Designing a minibinder for an AraC effector-binding domain

This site mixes oily side chains with acidic and basic ones. Covering the oily patches releases water favorably, but covering a charge is costly unless a partner replaces the water, so a binder has to balance the two.

The target is an AraC effector-binding domain-containing protein from Paenibacillaceae, possibly a single domain of it: MVEVRIEKKTAFKIVGRKTWVGQDNESFGQFWEECKNEGLLDVFESIRKNSPDTVTKSNAIGVSCVENDPSKRDFYFYVATECDCCPEGFDLEEYTVPASEWAIFQNYGEIPNALIEAELYAFKEWLPNSPYIHANVPEIEAYPPSKKSEKGFSCEFWLPIKEKK

The starting binder has 77 residues and three helices: MAELPDFANATDKEAYEFFREFLKESSGREDPSWDELDPEEQEREGAISSRAYRKLLAPPSEEVIDFIYGDEDEDDQ

Structure prediction before any mutation:
Amino acid sequence: MVEVRIEKKTAFKIVGRKTWVGQDNESFGQFWEECKNEGLLDVFESIRKNSPDTVTKSNAIGVSCVENDPSKRDFYFYVATECDCCPEGFDLEEYTVPASEWAIFQNYGEIPNALIEAELYAFKEWLPNSPYIHANVPEIEAYPPSKKSEKGFSCEFWLPIKEKK
Amino acid sequence: MAELPDFANATDKEAYEFFREFLKESSGREDPSWDELDPEEQEREGAISSRAYRKLLAPPSEEVIDFIYGDEDEDDQ
């Protein structure tokens, strides 16, 4: 069952790799695999061990850069971890997620299905019946600590929100 | 739960109708059919559905999932 909470967060920095996702090109899952195969996830693990405090409570996050037009079908997608700057000796992309209020949709299940259920609930049920609109900040998929359980894995869809005018 | 389309890429209508059935089965939602949507709604709903569908096409491997959630046991290396 999808649960919702609203939280304000300050801006935070990420490092990682980005790709252009669109109707004709690479899928989200394939990009995660490429990042793994390039050793990026080992770099993230090192960063998390040395700097465990994070806004998202996640080893890695997906960030969908729809901030110019939240109805966009094609956008940059980051596989990233929270860090103030690219570590020495690496050529990683840096990005600053703006300060925002967030509606955070938590679900459990198989990945990516549980995340997709949260995303669909956010856009089709929750947001239209709320006093909010999309804040033109990137959307985040977060993966707070979880072991596989009878309910599956915990995941969160972070929808940036602002009040309607 | 409805079966995924056979296509590598679904059209907006196909993705919308897939998730319309998925949500009806999972939560009892009664959403309008694609053809009942006006063009502005088709654009919005199509974008939502097609983005969600692309996340289903190539799910991440168990190794990626294990990393995302963190294997606290360093001896697994």
């Amino acid at each position: 069952m999808v649960e919702v909470r609203i939280e304000k967060k300050t801006a935070f920095k990420i490092v990682g790799r980005k790709t252009w996702v669109g109707q004709d090109n690479e899928s989200f899952g394939q990009f995660w695999e490429e990042c793994k195969n390039e050793g990026l996830l080992d770099v993230f693990e090192s960063i998390r061990k040395n700097s465990p405090d994070t806004v998202t409570k996640s080893n890695a996050i997906g960030v969908s850069c729809v901030e110019n037009d939240p109805s966009k079908r094609d956008f940059y997608f980051y596989v990233a971890t929270e860090c103030d700057c690219c570590p020495e000796g690496f050529d990683l992309e840096e990005y600053t997620v703006p300060a925002s209020e967030w509606a955070i949709f938590q679900n459990y299940g198989e990945i990516p299905n549980a995340l997709i259920e949260a995303e669909l609930y956010a856009f089709k049920e929750w947001l239209p019946n709320s006093p909010y609109i999309h804040a033109n900040v990137p959307e985040i998929e977060a993966y707070p600590p979880s072991k596989k359980s009878e309910k599956g894995f915990s995941c969160e869809f972070w929808l940036p929100i602002k009040e309607k005018k | 739960m409805a079966e995924l389309p056979d296509f590598a890429n679904a059209t907006d209508k196909e993705a919308y109708e897939f998730f319309r059935e998925f949500l009806k089965e999972s939560s009892g939602r009664e959403d309008p059919s694609w053809d009942e949507l006006d063009p502005e709604e088709q654009e919005r709903e199509g974008a939502i559905s097609s983005r969600a569908y692309r996340k289903l096409l190539a799910p991440p491997s168990e190794e990626v999932i294990d990393f995302i959630y963190g294997d606290e046991d360093e001896d697994d290396q």

All structures and binding outcomes here are predicted, and none is measured. Each variant is built on and compared with the reference, the best design so far. Mutations are always in the binder, and the target's residues are marked as such.

What does V64A+F67Y do in helix 3?

Result: Predicted stability is about unchanged, and the reference stays. A64 keeps target K36 but loses target W32 and E33. Y67 trades the contacts of F67 with target F44, E45, N59 and A60 for target K36 and D42, keeping target L41. The original packing appears replaceable.

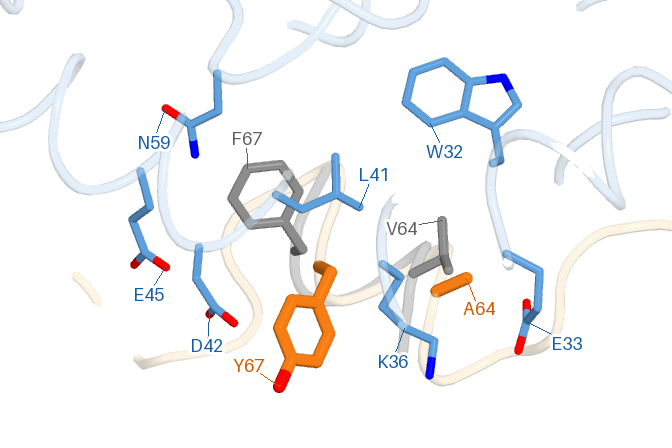
F67Y and V64A near target W32, K36, L41 and D42, with old side chains gray, new ones orange and the target blue. The close-ups each come from a single predicted structure, whose polar contacts are dashed; the text counts only contacts that most of the models share.

How does K55V+F67L fare?

Result: The pair is predicted to destabilize the complex. In helix 2, K55 forms salt bridges with target E119 and E141, which the short, neutral valine only grazes. L67 retains target L41 but loses the backbone hydrogen bond to target N59. Either loss could matter.

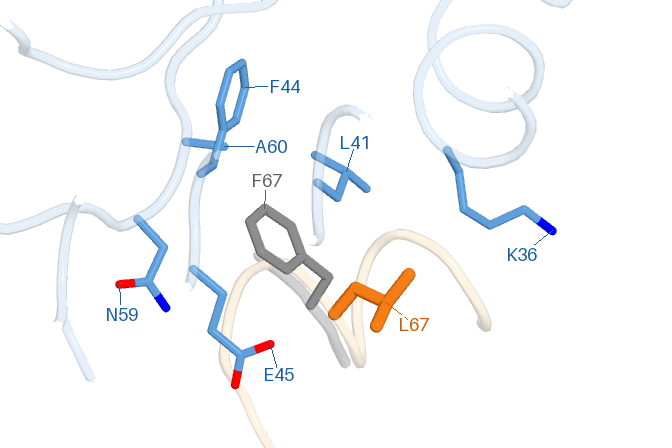
F67L beside target K36, L41, F44 and N59.

What follows from R51Q+K55Y+E63S?

Result: Destabilization is predicted. The binder shifts, and the salt bridges from R51 to target E119 and E139, K55 to target E119 and E141, and E63 to target K36 disappear. Y55 lies against the acids without balancing their charge, a plausible part of the cost.

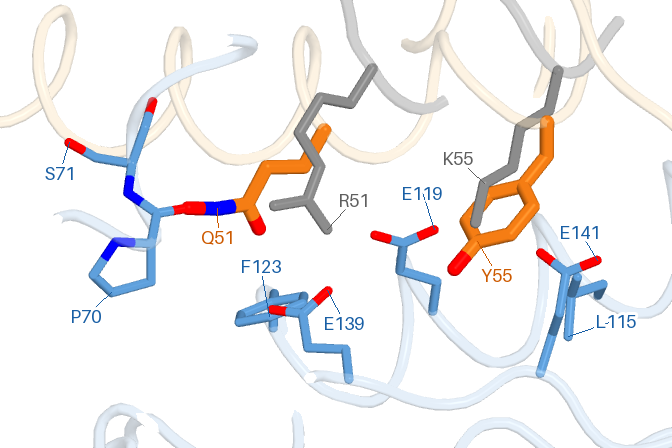
K55Y and R51Q near target L115, E119, E139 and E141.

What about R29W+R51F?

Result: This variant is also predicted to destabilize the complex. Loop residue W29 covers target L120 and Y121, while F51 meets target F28, R73 and F75. The added packing seemingly fails to make up for removing the arginines, which paired with target E125, E119 and E139.

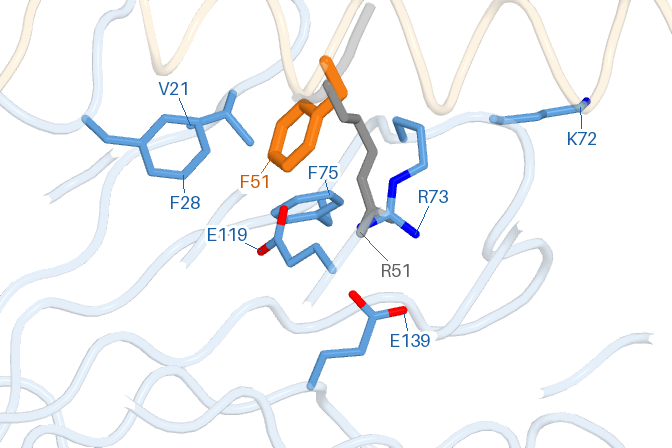
R51F among target F28, R73, F75, E119 and E139.

How does L23R+A47L+R54K compare?

Result: The prediction is essentially level, so nothing is carried forward. In helix 1, R23 gains a salt bridge with target E125 but sits near the like charge of target K124. L47 adds contact with target S71, and K54 loses the hydrogen bond to the backbone of target R73. Gains and losses may cancel.

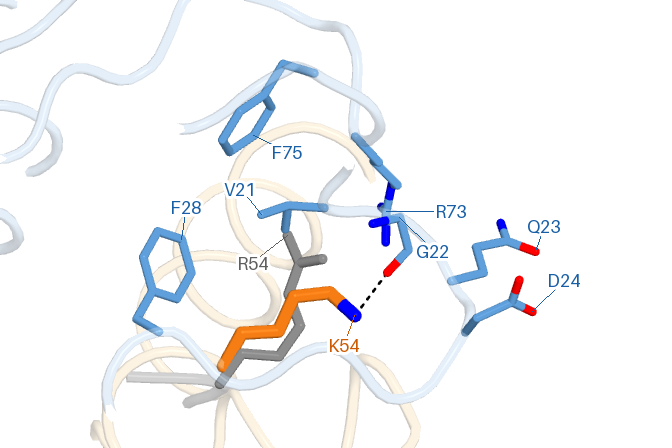
R54K beside target G22, F28 and R73.

What happens with A47L+F67K?

Result: The pair is predicted to stabilize the complex and becomes the reference. K67 still touches target L41 and adds a salt bridge with target D42, so lysine's hydrocarbon stem and charged tip both find partners. L47 again reaches target S71 and R73. It brought no net gain in the previous combination, which hints at K67 without isolating it.

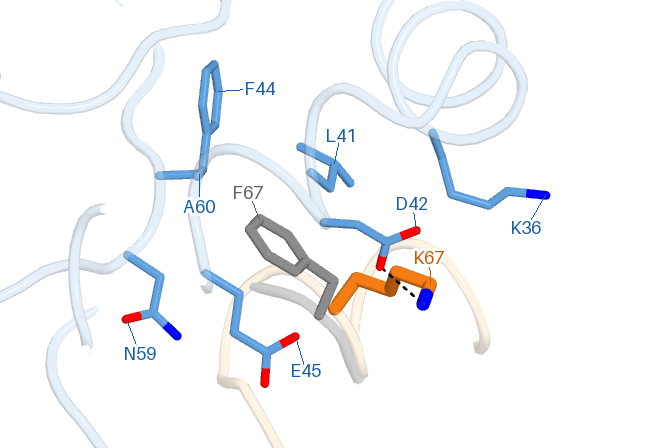
F67K near target L41, D42 and E45.

What is the effect of S26R+E45Q?

Result: Stabilization is predicted, and both mutations enter the reference. In helix 1, S26 hardly reaches target E117, whereas the longer R26 forms a salt bridge with it and rests against target N113. Q45, in helix 2, reduces a salt bridge with target K124 to a hydrogen bond, making arginine the likelier contributor.

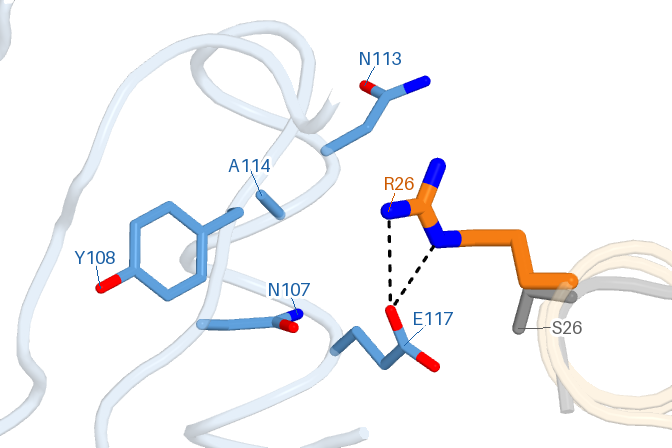
S26R beside target N113 and E117.

How does L56I+L57F+P59V perform?

Result: These mutations are predicted to destabilize the complex. I56 keeps target I116, F57 meets target F28, and loop residue V59 adds target L115 to its contact with target P112. The binder shifts, and R26 loses target N113. The local contacts do not explain the decline.

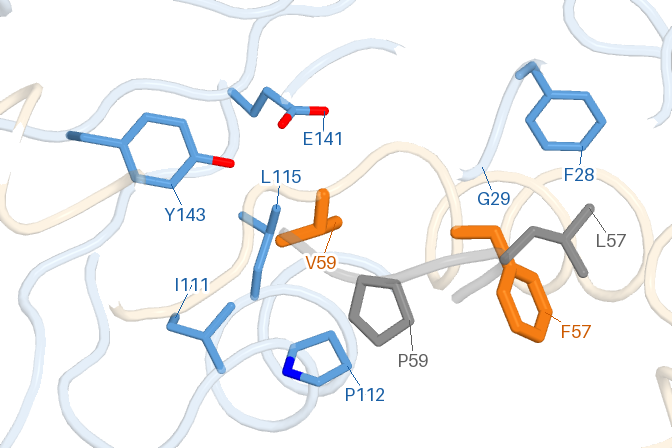
P59V and L57F near target F28, P112 and L115, with the old binder laid onto the new pose.

What does R26K+E63Y do?

Result: The complex is predicted to be destabilized. K26 keeps the positive charge but loses the salt bridge with target E117 and the contact with target N113, perhaps for want of arginine's reach. Y63 gives up the salt bridge with target K36, so the cost may be shared.

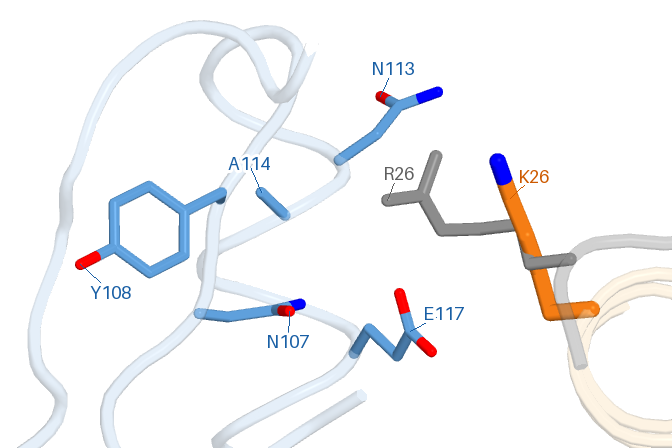
R26K beside target N113 and E117.

What comes of A8E+S27T+R54S?

Result: Predicted stability hardly moves, and the reference stands. E8 makes no lasting target contact, and T27 touches target E117. S54 loses a salt bridge with target D74 and a hydrogen bond to the backbone of target R73. Together with R54K, this suggests that position 54 is tolerant.

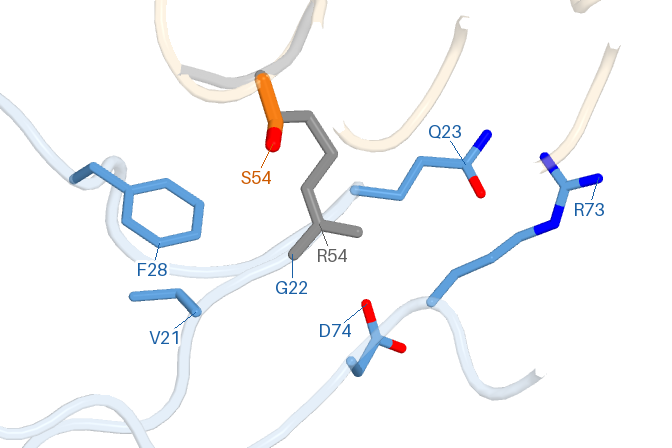
R54S near target F28, R73 and D74.

What happens with F22S+R44F?

Result: The pair is predicted to destabilize the complex greatly. The F22 ring in helix 1 covers target N113, I116, E117 and L120, and serine keeps none of these contacts. Binder F44 touches target F123 but loses arginine's hydrogen bond to that residue's backbone. Uncovering the oily patch is probably the larger cost.

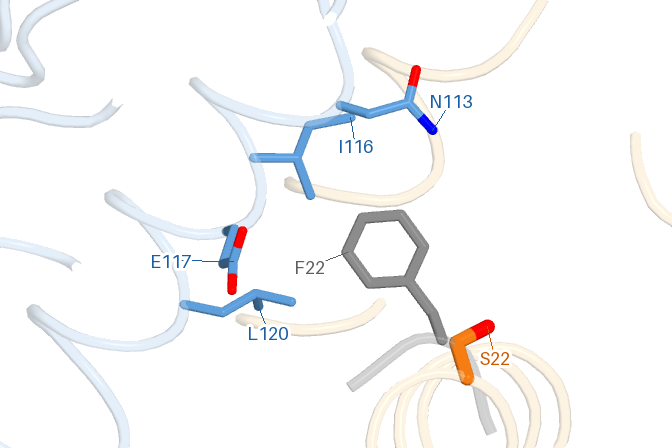
F22S facing target N113, I116, E117 and L120.

How does R26D+S61A fare?

Result: A large destabilization is predicted. D26 puts a negative charge beside target E117, turning attraction into likely repulsion. In the loop, A61 keeps a backbone hydrogen bond to target E33 but loses the one from serine's hydroxyl. Charge reversal would explain why this variant falls further than the one with K26.

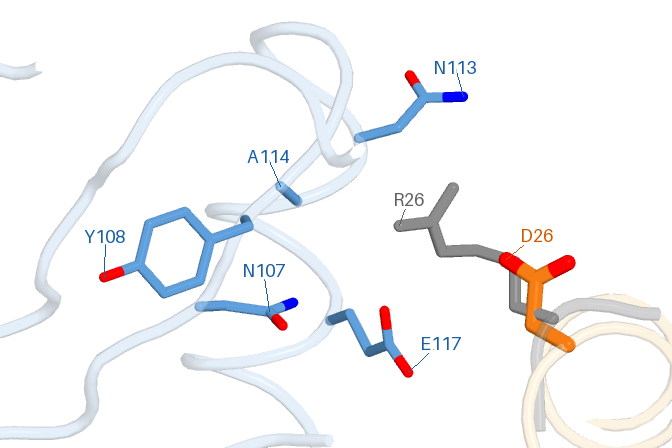
R26D beside target N113 and E117.

What is the effect of Q45E+P59A+D66R?

Result: The combination is predicted to stabilize the complex and becomes the reference. Binder E45 restores the salt bridge with target K124, and A59 keeps target P112. In helix 3, R66 lies against target F153, where aspartate had no lasting contact; arginine's flat, charged end suits an aromatic ring. The contributions cannot be separated.

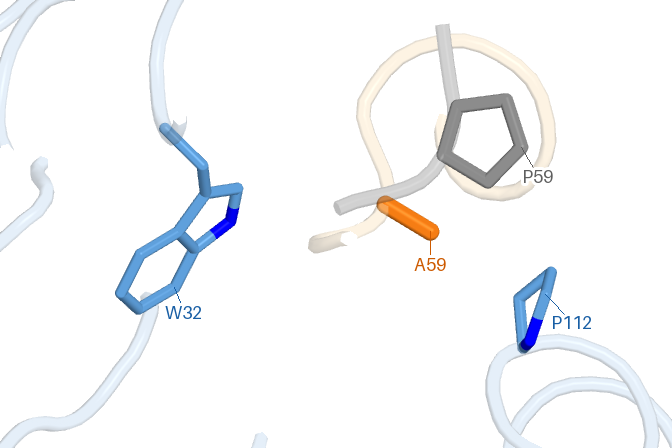
P59A near target W32 and P112, with the old binder laid onto the new pose.

How does R44Y+Y69N compare?

Result: No appreciable change in stability is predicted, and the reference is kept. Y44 gains a hydrogen bond to the backbone of target F123. In helix 3, N69 gives up tyrosine's packing against target Y143, P145 and F153 and its hydrogen bonds to target N59 and S154. The contacts leave it unclear why this costs so little.

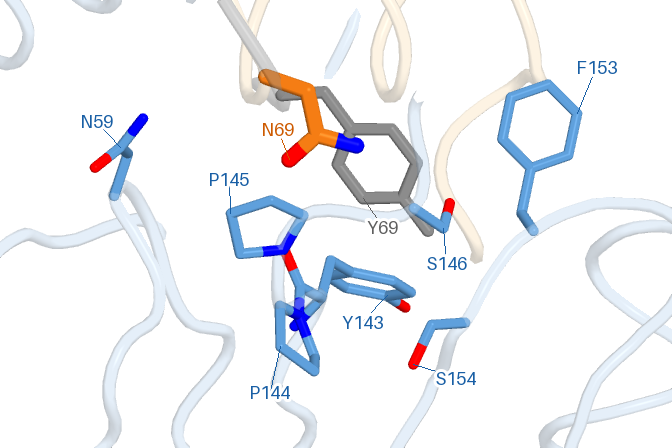
Y69N near target N59, Y143, P145, F153 and S154.

What does S27V+I48V do?

Result: The complex is predicted to be about as stable as before, so neither mutation is kept. V27 gains contact with target E117, while the smaller V48 keeps target F123 but loses target K124. These modest changes may offset each other.

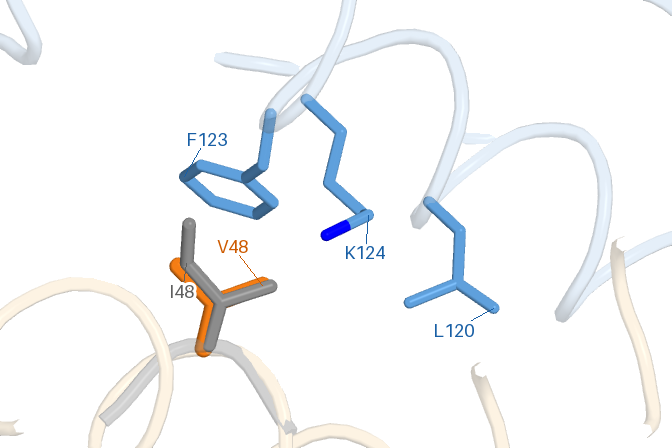
I48V near target L120, F123 and K124.

The best design carries S26R+A47L+P59A+D66R+F67K. It has a confidently modelled interface and is predicted to form a far more stable complex than the starting binder: MAELPDFANATDKEAYEFFREFLKERSGREDPSWDELDPEEQEREGLISSRAYRKLLAAPSEEVIRKIYGDEDEDDQ

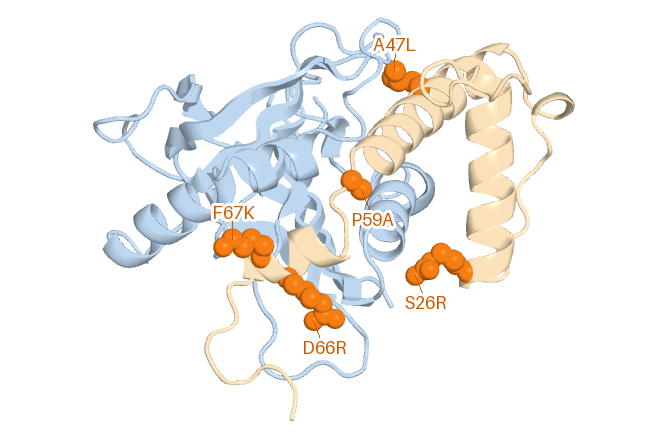
The final complex, with the target pale blue, the binder pale orange and the side chains that differ from the start as orange spheres.

Because the mutations came in groups, each positional preference is an inference. The predictions favor a large hydrophobic side chain at binder position 22, over target I116 and L120, and arginine at 26, facing target E117. They favor keeping binder R51, which in the final model hydrogen bonds to the backbone of target D69, P70 and K72, and binder K55, which pairs with target E119 and E139. In helix 3, they favor glutamate at 63 for target K36 and lysine at 67 for target D42 and E45. Binder E45, L47, A59 and R66 belong to favorable combinations, while positions 27, 54, 64 and 69 appear more forgiving.

The predictions argue most strongly against a small polar residue at binder position 22 or an acid at 26, and also against trading the charges at 51, 55 and 63 for neutral side chains. They favor a binder that covers the target's oily patches and meets its acids with long, basic side chains.